# Mutating a minibinder against a PqqD family protein

The starting design was a 94-residue helical minibinder, modelled with its first and third helices against the β-strands of the target, a PqqD family protein from Cytophagales.

Target sequence: MIYTINSERILFTQLVEEGVVYDTMKNEYVTLNETFFKILKGIDQGKSSREIVAALCQEYNITQDECLRETNEALKVLEEKAYIKVNG

Starting binder sequence: SKFRFQKRVMDEIEEIFKEYERRAEAGEDREELGREVLERLREVWRRFKAEVRREGDPDLAHALDVAFAIAYLKAKHYGLSEEFLRELEELMAQ

Predicted complex (target, then binder):
Amino acid sequence: MIYTINSERILFTQLVEEGVVYDTMKNEYVTLNETFFKILKGIDQGKSSREIVAALCQEYNITQDECLRETNEALKVLEEKAYIKVNG
Amino acid sequence: SKFRFQKRVMDEIEEIFKEYERRAEAGEDREELGREVLERLREVWRRFKAEVRREGDPDLAHALDVAFAIAYLKAKHYGLSEEFLRELEELMAQ
């Protein structure tokens, strides 16, 4: 599945291993843990969900099933917040 | 607490950008306003960084960094220049 950043809603930047997100529509700010931010950054770089899972699995030395589960859960949360959009 | 500290920093940052927006909408020159925003942000950084150093509390250091990451994002949102963003990043590296 392919996602894109909802650039009309959010801006984000890296702070060490974390991410800081500015929701311009709510004028609210959140921090994202390392995993969430890496997923968001991968989407911003144009990576597919498959490419993101592969990168996380390699980096964290965890099972592919676990990586896939965590990535899908994070994507669901980001989509529910309207930070990302599904490319149809 | 770090929450009260972060709020103190964010209140000043928010006021700086609120004033920028108000004056820009009133027709003041955005390039001049941008320079004023940068100088005010530098003053805010220096003052709160000095407080962080006196306290020696890593939680306050992190809170300051988060607040200024937000300032960076607000600068992007209001369309401040790439030079402005570069100077702000340089400040934050101190």

All structures were computed, and every verdict on binding was a prediction drawn from the modelled interface, not a measurement.

Along helix 3, the binder's His62 hydrogen-bonded to target Glu18, Asp65 lay against Leu15, and Val66 met Leu15 and Thr31. Binder Ala69 rested on target Val20, and Ile70 on Tyr29. Binder Leu73 sat among target Leu11, Phe12, Thr13, Val20, Val21 and Tyr22. Beside it, Lys74 leaned on target Tyr22 and hydrogen-bonded to Tyr29, while binder His77 covered Tyr22 and Thr24. From helix 1, Met10 touched target Tyr29 and Glu14 hydrogen-bonded to it.

Each mutant was made from the best design so far, called the parent, and compared with it.

## Helix 3 and its helix 1 neighbour

The first mutant combined A69T and K76I, both in helix 3, and far outperformed the starting design in silico. Thr69 kept the contact that alanine had made with target Val20. Lys76 had only grazed target Leu11, whereas Ile76 settled against it, plausibly because a branched hydrocarbon suits leucine better than a flexible, charged chain does. Elsewhere, binder Lys74 gained a hydrogen bond to target Tyr22, both it and Glu14 lost theirs to Tyr29, and Leu73 no longer reached target Val21. This mutant alone could not divide the credit between its mutations, and both were carried forward.

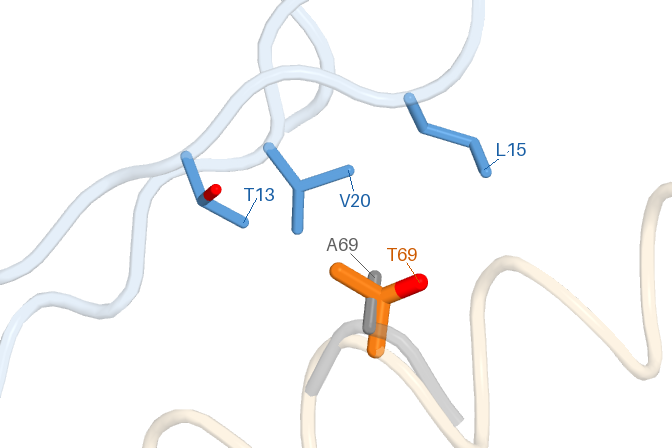
A69T is shown near target Thr13, Leu15 and Val20, with the old side chain in gray, the new one in orange and target residues in blue. Dashes in these pictures mark polar contacts in a single prediction; the discussion ignores those that don't recur across predictions.

Pairing E14S in helix 1 with I76E in helix 3 gave a mutant that ranked far lower than the parent. In the parent, Glu14 hydrogen-bonded to target Asn27 and Ile76 covered target Leu11; the mutant could not be placed reliably on the target. Serine may have been too short for that bond, and glutamate would have put a charge beside a nonpolar side chain. Either could have been responsible, and neither was kept.

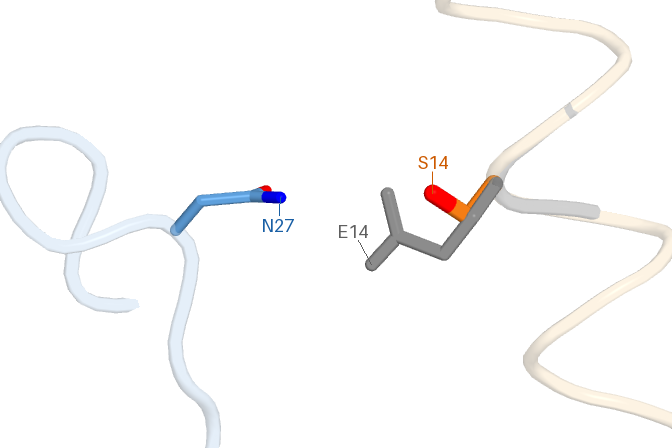
E14S is overlaid on the parent's pose beside target Asn27.

H77S, in helix 3, came out far behind in the prediction. The histidine ring had lain against target Tyr22 and the loop residue Thr24, and with serine no dependable pose emerged. A small hydroxyl side chain probably could not replace the broad surface of the ring.

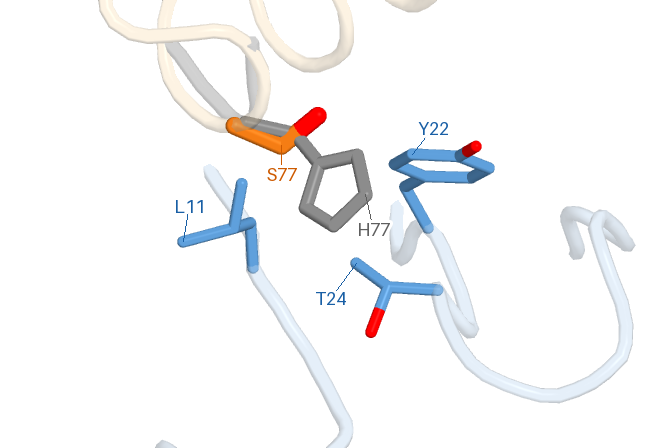
H77S is laid onto the parent's pose with target Leu11, Tyr22 and Thr24.

With L73E, a turn earlier in helix 3, the design underperformed heavily in silico. Leu73 had nestled among target Leu11, Phe12, Thr13, Val20 and Tyr22, and the glutamate version found no convincing way to dock. Burying a carboxylate in that largely nonpolar patch would strip it of water with no opposite charge in return, a likely reason for the result.

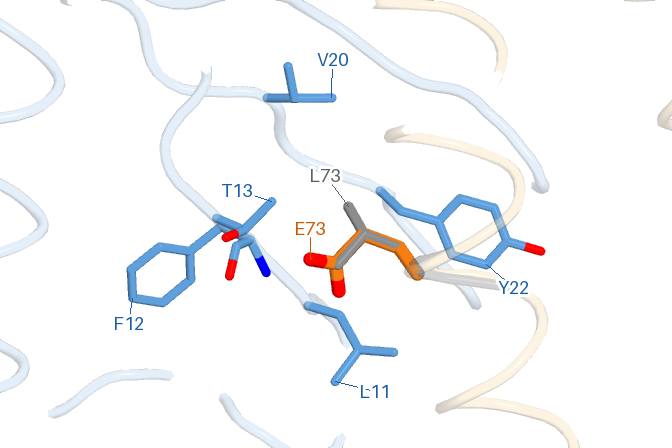
L73E appears on the parent's pose among target Leu11, Phe12, Thr13, Val20 and Tyr22.

The helix 3 mutation T69M ranked far lower than the parent. Threonine had fitted against target Val20, but with methionine the arrangement of the complex became uncertain. Methionine is chemically a reasonable partner for valine, so its length was the likelier problem where the helix ran close to the strands.

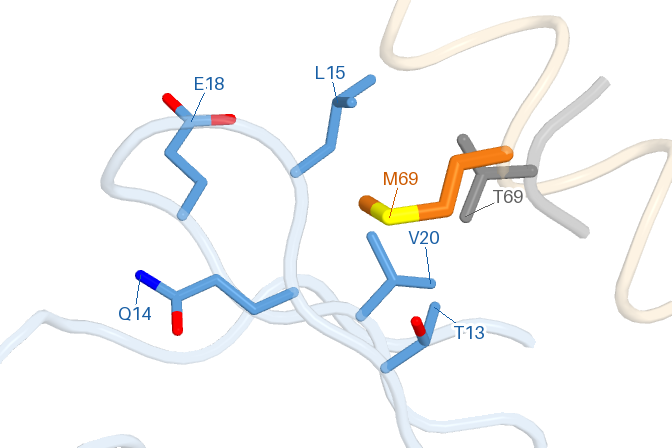
T69M is shown with target Thr13, Gln14, Leu15, Glu18 and Val20.

I76M and H77T, adjacent in helix 3, together fell far behind in the prediction. The parent's Ile76 had met target Leu11, and its His77 had met Tyr22 and Thr24; the mutant gave no trustworthy pose to compare. Given the serine result at position 77, losing the ring may have been enough, so the effect of Met76 remained unknown.

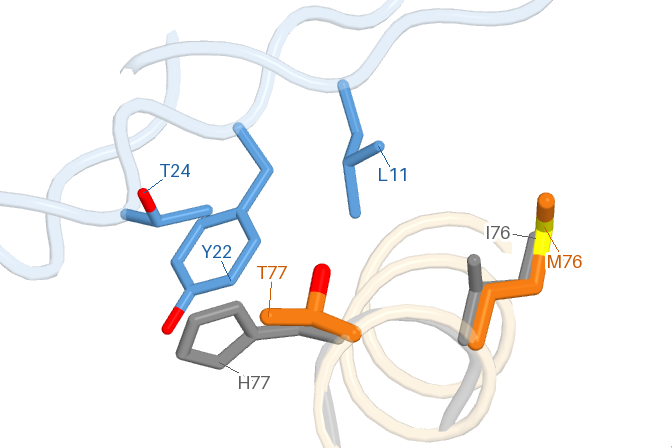
I76M and H77T are superimposed on the parent's pose near target Leu11, Tyr22 and Thr24.

L73K put a lysine into helix 3 and greatly underperformed the parent in silico. Where leucine had bridged the target's Leu11–Thr13 stretch and its Val20 and Tyr22, the model now settled on no clear complex. Both charges had fared badly here, suggesting that the patch needed a nonpolar side chain.

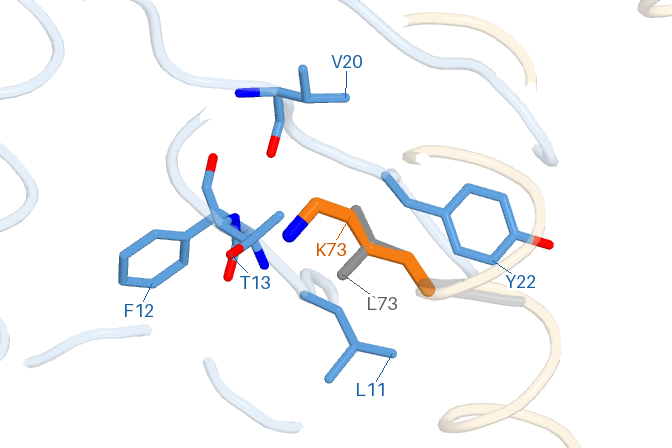
L73K is set on the parent's pose amid target Leu11, Phe12, Thr13, Val20 and Tyr22.

At the next helix 3 position, K74F ranked far lower. Lys74 had lain along target Tyr22 and hydrogen-bonded to both Tyr22 and Asn27, whereas the phenylalanine mutant had no well-defined placement. Lysine offers a hydrocarbon stem and a hydrogen-bonding tip. A rigid phenyl ring might imitate the stem, but it cannot donate those bonds.

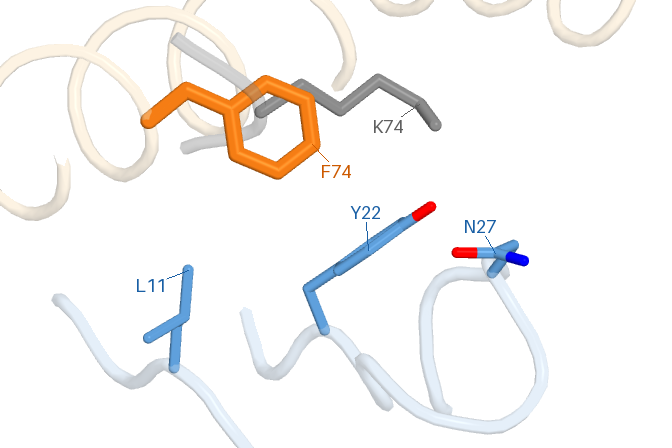
K74F is drawn beside target Leu11, Tyr22 and Asn27.

## Around target Tyr29 and Val20

I70V, in helix 3, came out ahead in the prediction. Both isoleucine and valine rested on target Tyr29, so the contacts did not explain the gain. Removing one carbon while keeping a branched, nonpolar shape may have eased the fit against the ring. Val70 joined Thr69 and Ile76 in the new parent.

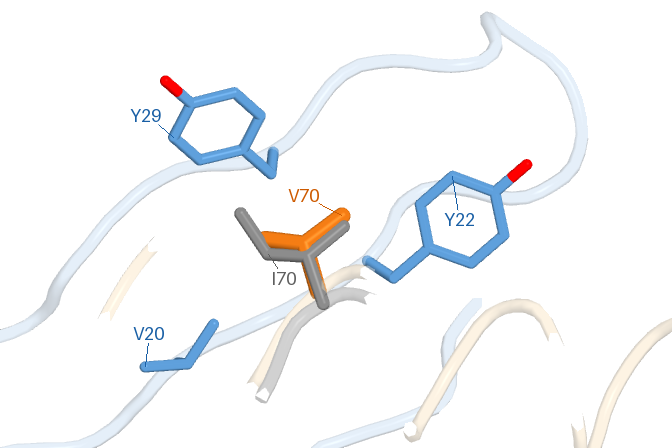
I70V is shown with target Val20, Tyr22 and Tyr29.

A mutant carrying V70L and H77R, both in helix 3, ranked far below that parent. Val70 had touched target Tyr29 and His77 had touched Tyr22 and Thr24, but the new pair yielded no credible pose. Leucine may have crowded Tyr29, or the long, charged arginine may have fitted poorly in the histidine's place. The two effects could not be separated.

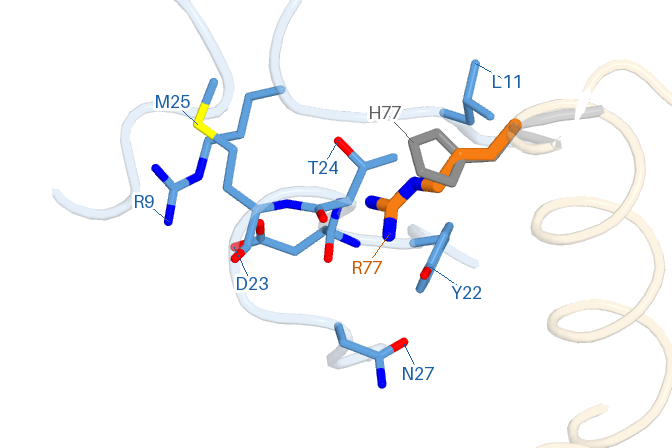
H77R is overlaid on the parent's pose, with target residues including Arg9, Leu11, Tyr22 and Thr24.

In helix 1, Q6E outperformed the parent in silico. The parent's Gln6 hydrogen-bonded to target Tyr29; Glu6 kept that bond and also lay against the tyrosine. A carboxylate is a good acceptor for a phenolic hydroxyl, which may have favored a closer fit with almost no change in size. Glu6 was carried forward.

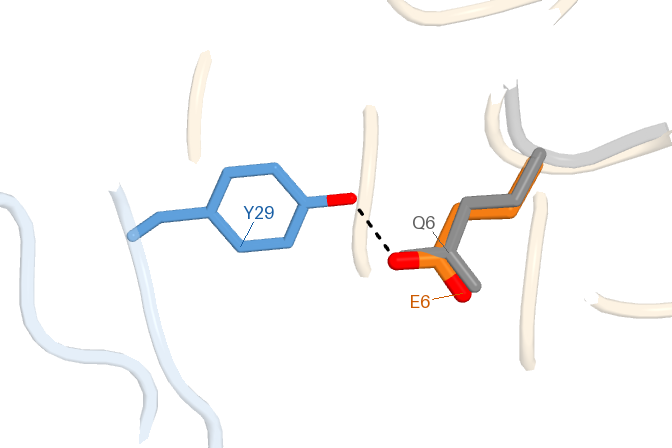
Q6E is shown next to target Tyr29.

T69A restored the original helix 3 residue and ranked about level with the parent. Alanine touched target Val20 just as threonine had, so the threonine hydroxyl appeared dispensable. Taken with the methionine result, this suggested that small size mattered most here. It also pointed to K76I as the likelier source of the first mutant's gain, although the background had since changed. The parent kept Thr69.

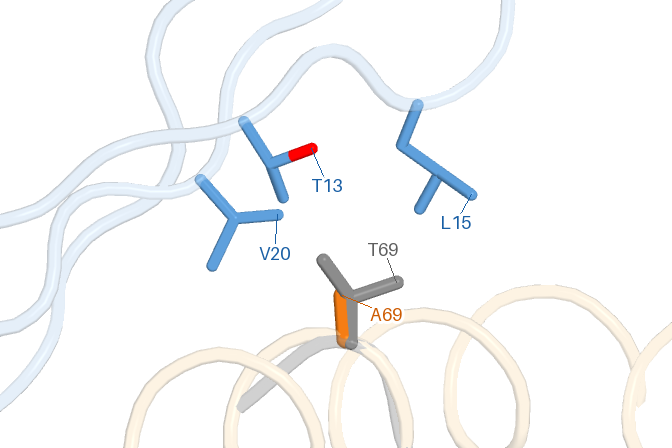
T69A is drawn with target Thr13, Leu15 and Val20.

V66Y, in helix 3, finished far behind in the prediction. Val66 had sat between target Leu15, Tyr29 and Thr31, and with tyrosine the binder could not be docked with any certainty. A space suited to valine probably had too little room for an aromatic ring.

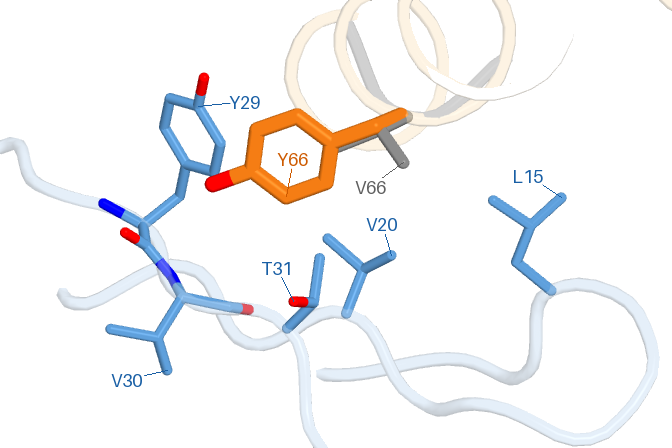
V66Y is laid onto the parent's pose near target Leu15, Val20, Tyr29, Val30 and Thr31.

## Helix 1 and the edge near target Asn27

The helix 1 mutation E6F underperformed in silico by a wide margin. Phe6 still touched target Tyr29 and also reached Leu15 and Val20, but the glutamate's hydrogen bond was gone and the binder shifted. Binder Lys2 now met target Val16, and Phe3 met Leu15 and Thr31. Meanwhile, the hydrogen bonds from binder Glu14 to target Asn27 and from His62 to Glu18 disappeared, as did the contact of binder Asp65 with Leu15. The new nonpolar contacts apparently did not make up for the arrangement they displaced.

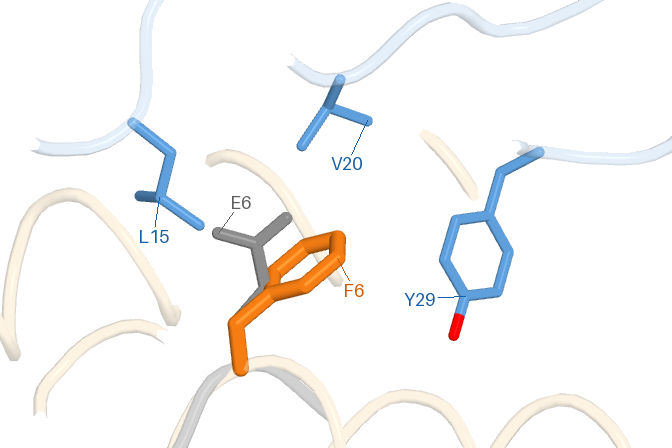
E6F is shown with target Leu15, Val20 and Tyr29, with the parent laid onto the mutant's pose.

Together, E14D in helix 1 and K74D in helix 3 ranked far lower than the parent. Glu14 and Lys74 had both hydrogen-bonded to target Asn27, with the lysine also bonding to and lying along Tyr22. No reliable complex was modelled for the mutant. The aspartates may have been too short, and K74D also reversed a charge, but neither mutation could be blamed alone.

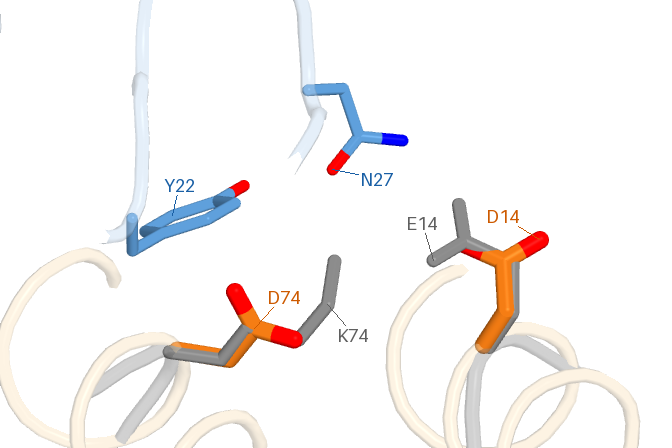
E14D and K74D are placed on the parent's pose beside target Tyr22 and Asn27.

M10V, in helix 1, left the prediction essentially unchanged. Valine touched target Tyr29 as methionine had, suggesting that either nonpolar shape could serve. The parent retained Met10.

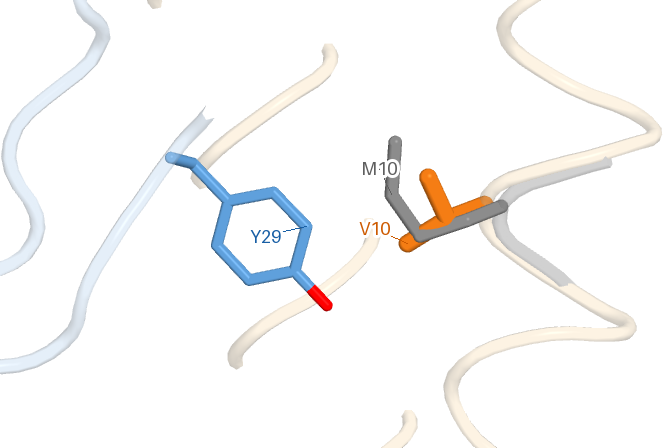
M10V is shown against target Tyr29.

## The whole interface

The best design carried Q6E, A69T, I70V and K76I. It ranked far higher than the starting design, and its interface was predicted with confidence.

Final binder sequence: SKFRFEKRVMDEIEEIFKEYERRAEAGEDREELGREVLERLREVWRRFKAEVRREGDPDLAHALDVAFTVAYLKAIHYGLSEEFLRELEELMAQ

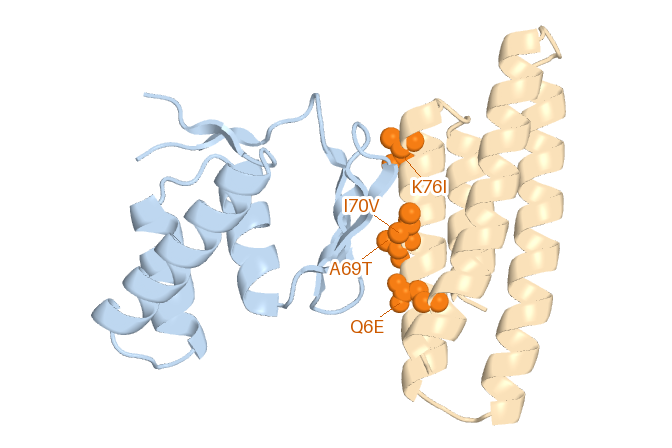
The whole final complex is shown with the target in pale blue, the binder in pale orange and side chains that differ from the start as orange spheres.

The predictions favored a closely fitted, mostly nonpolar face on helix 3. Binder Leu73 filled the patch around target Leu11, Val20 and Tyr22, and His77 laid a ring against Tyr22 and Thr24. Isoleucine at binder position 76 probably helped by covering target Leu11, though it was never tested alone. Compact side chains suited the binder positions facing target Leu15, Val20 and Tyr29: valine at 66, alanine or threonine at 69, and valine over isoleucine at 70.

Around that face, the favored design placed hydrogen-bonding side chains: binder Glu6 for target Tyr29, Lys74 for Tyr22 and Asn27, and Glu14 for Asn27. The separate worth of Glu14 was not established, nor was that of the bond from binder His62 to target Glu18. Binder position 10 accepted methionine or valine. The predictions argued against either charge at 73, serine in place of the ring at 77, bulky residues at 66 or 69, and phenylalanine in place of the hydrogen-bonding residues at 6 or 74.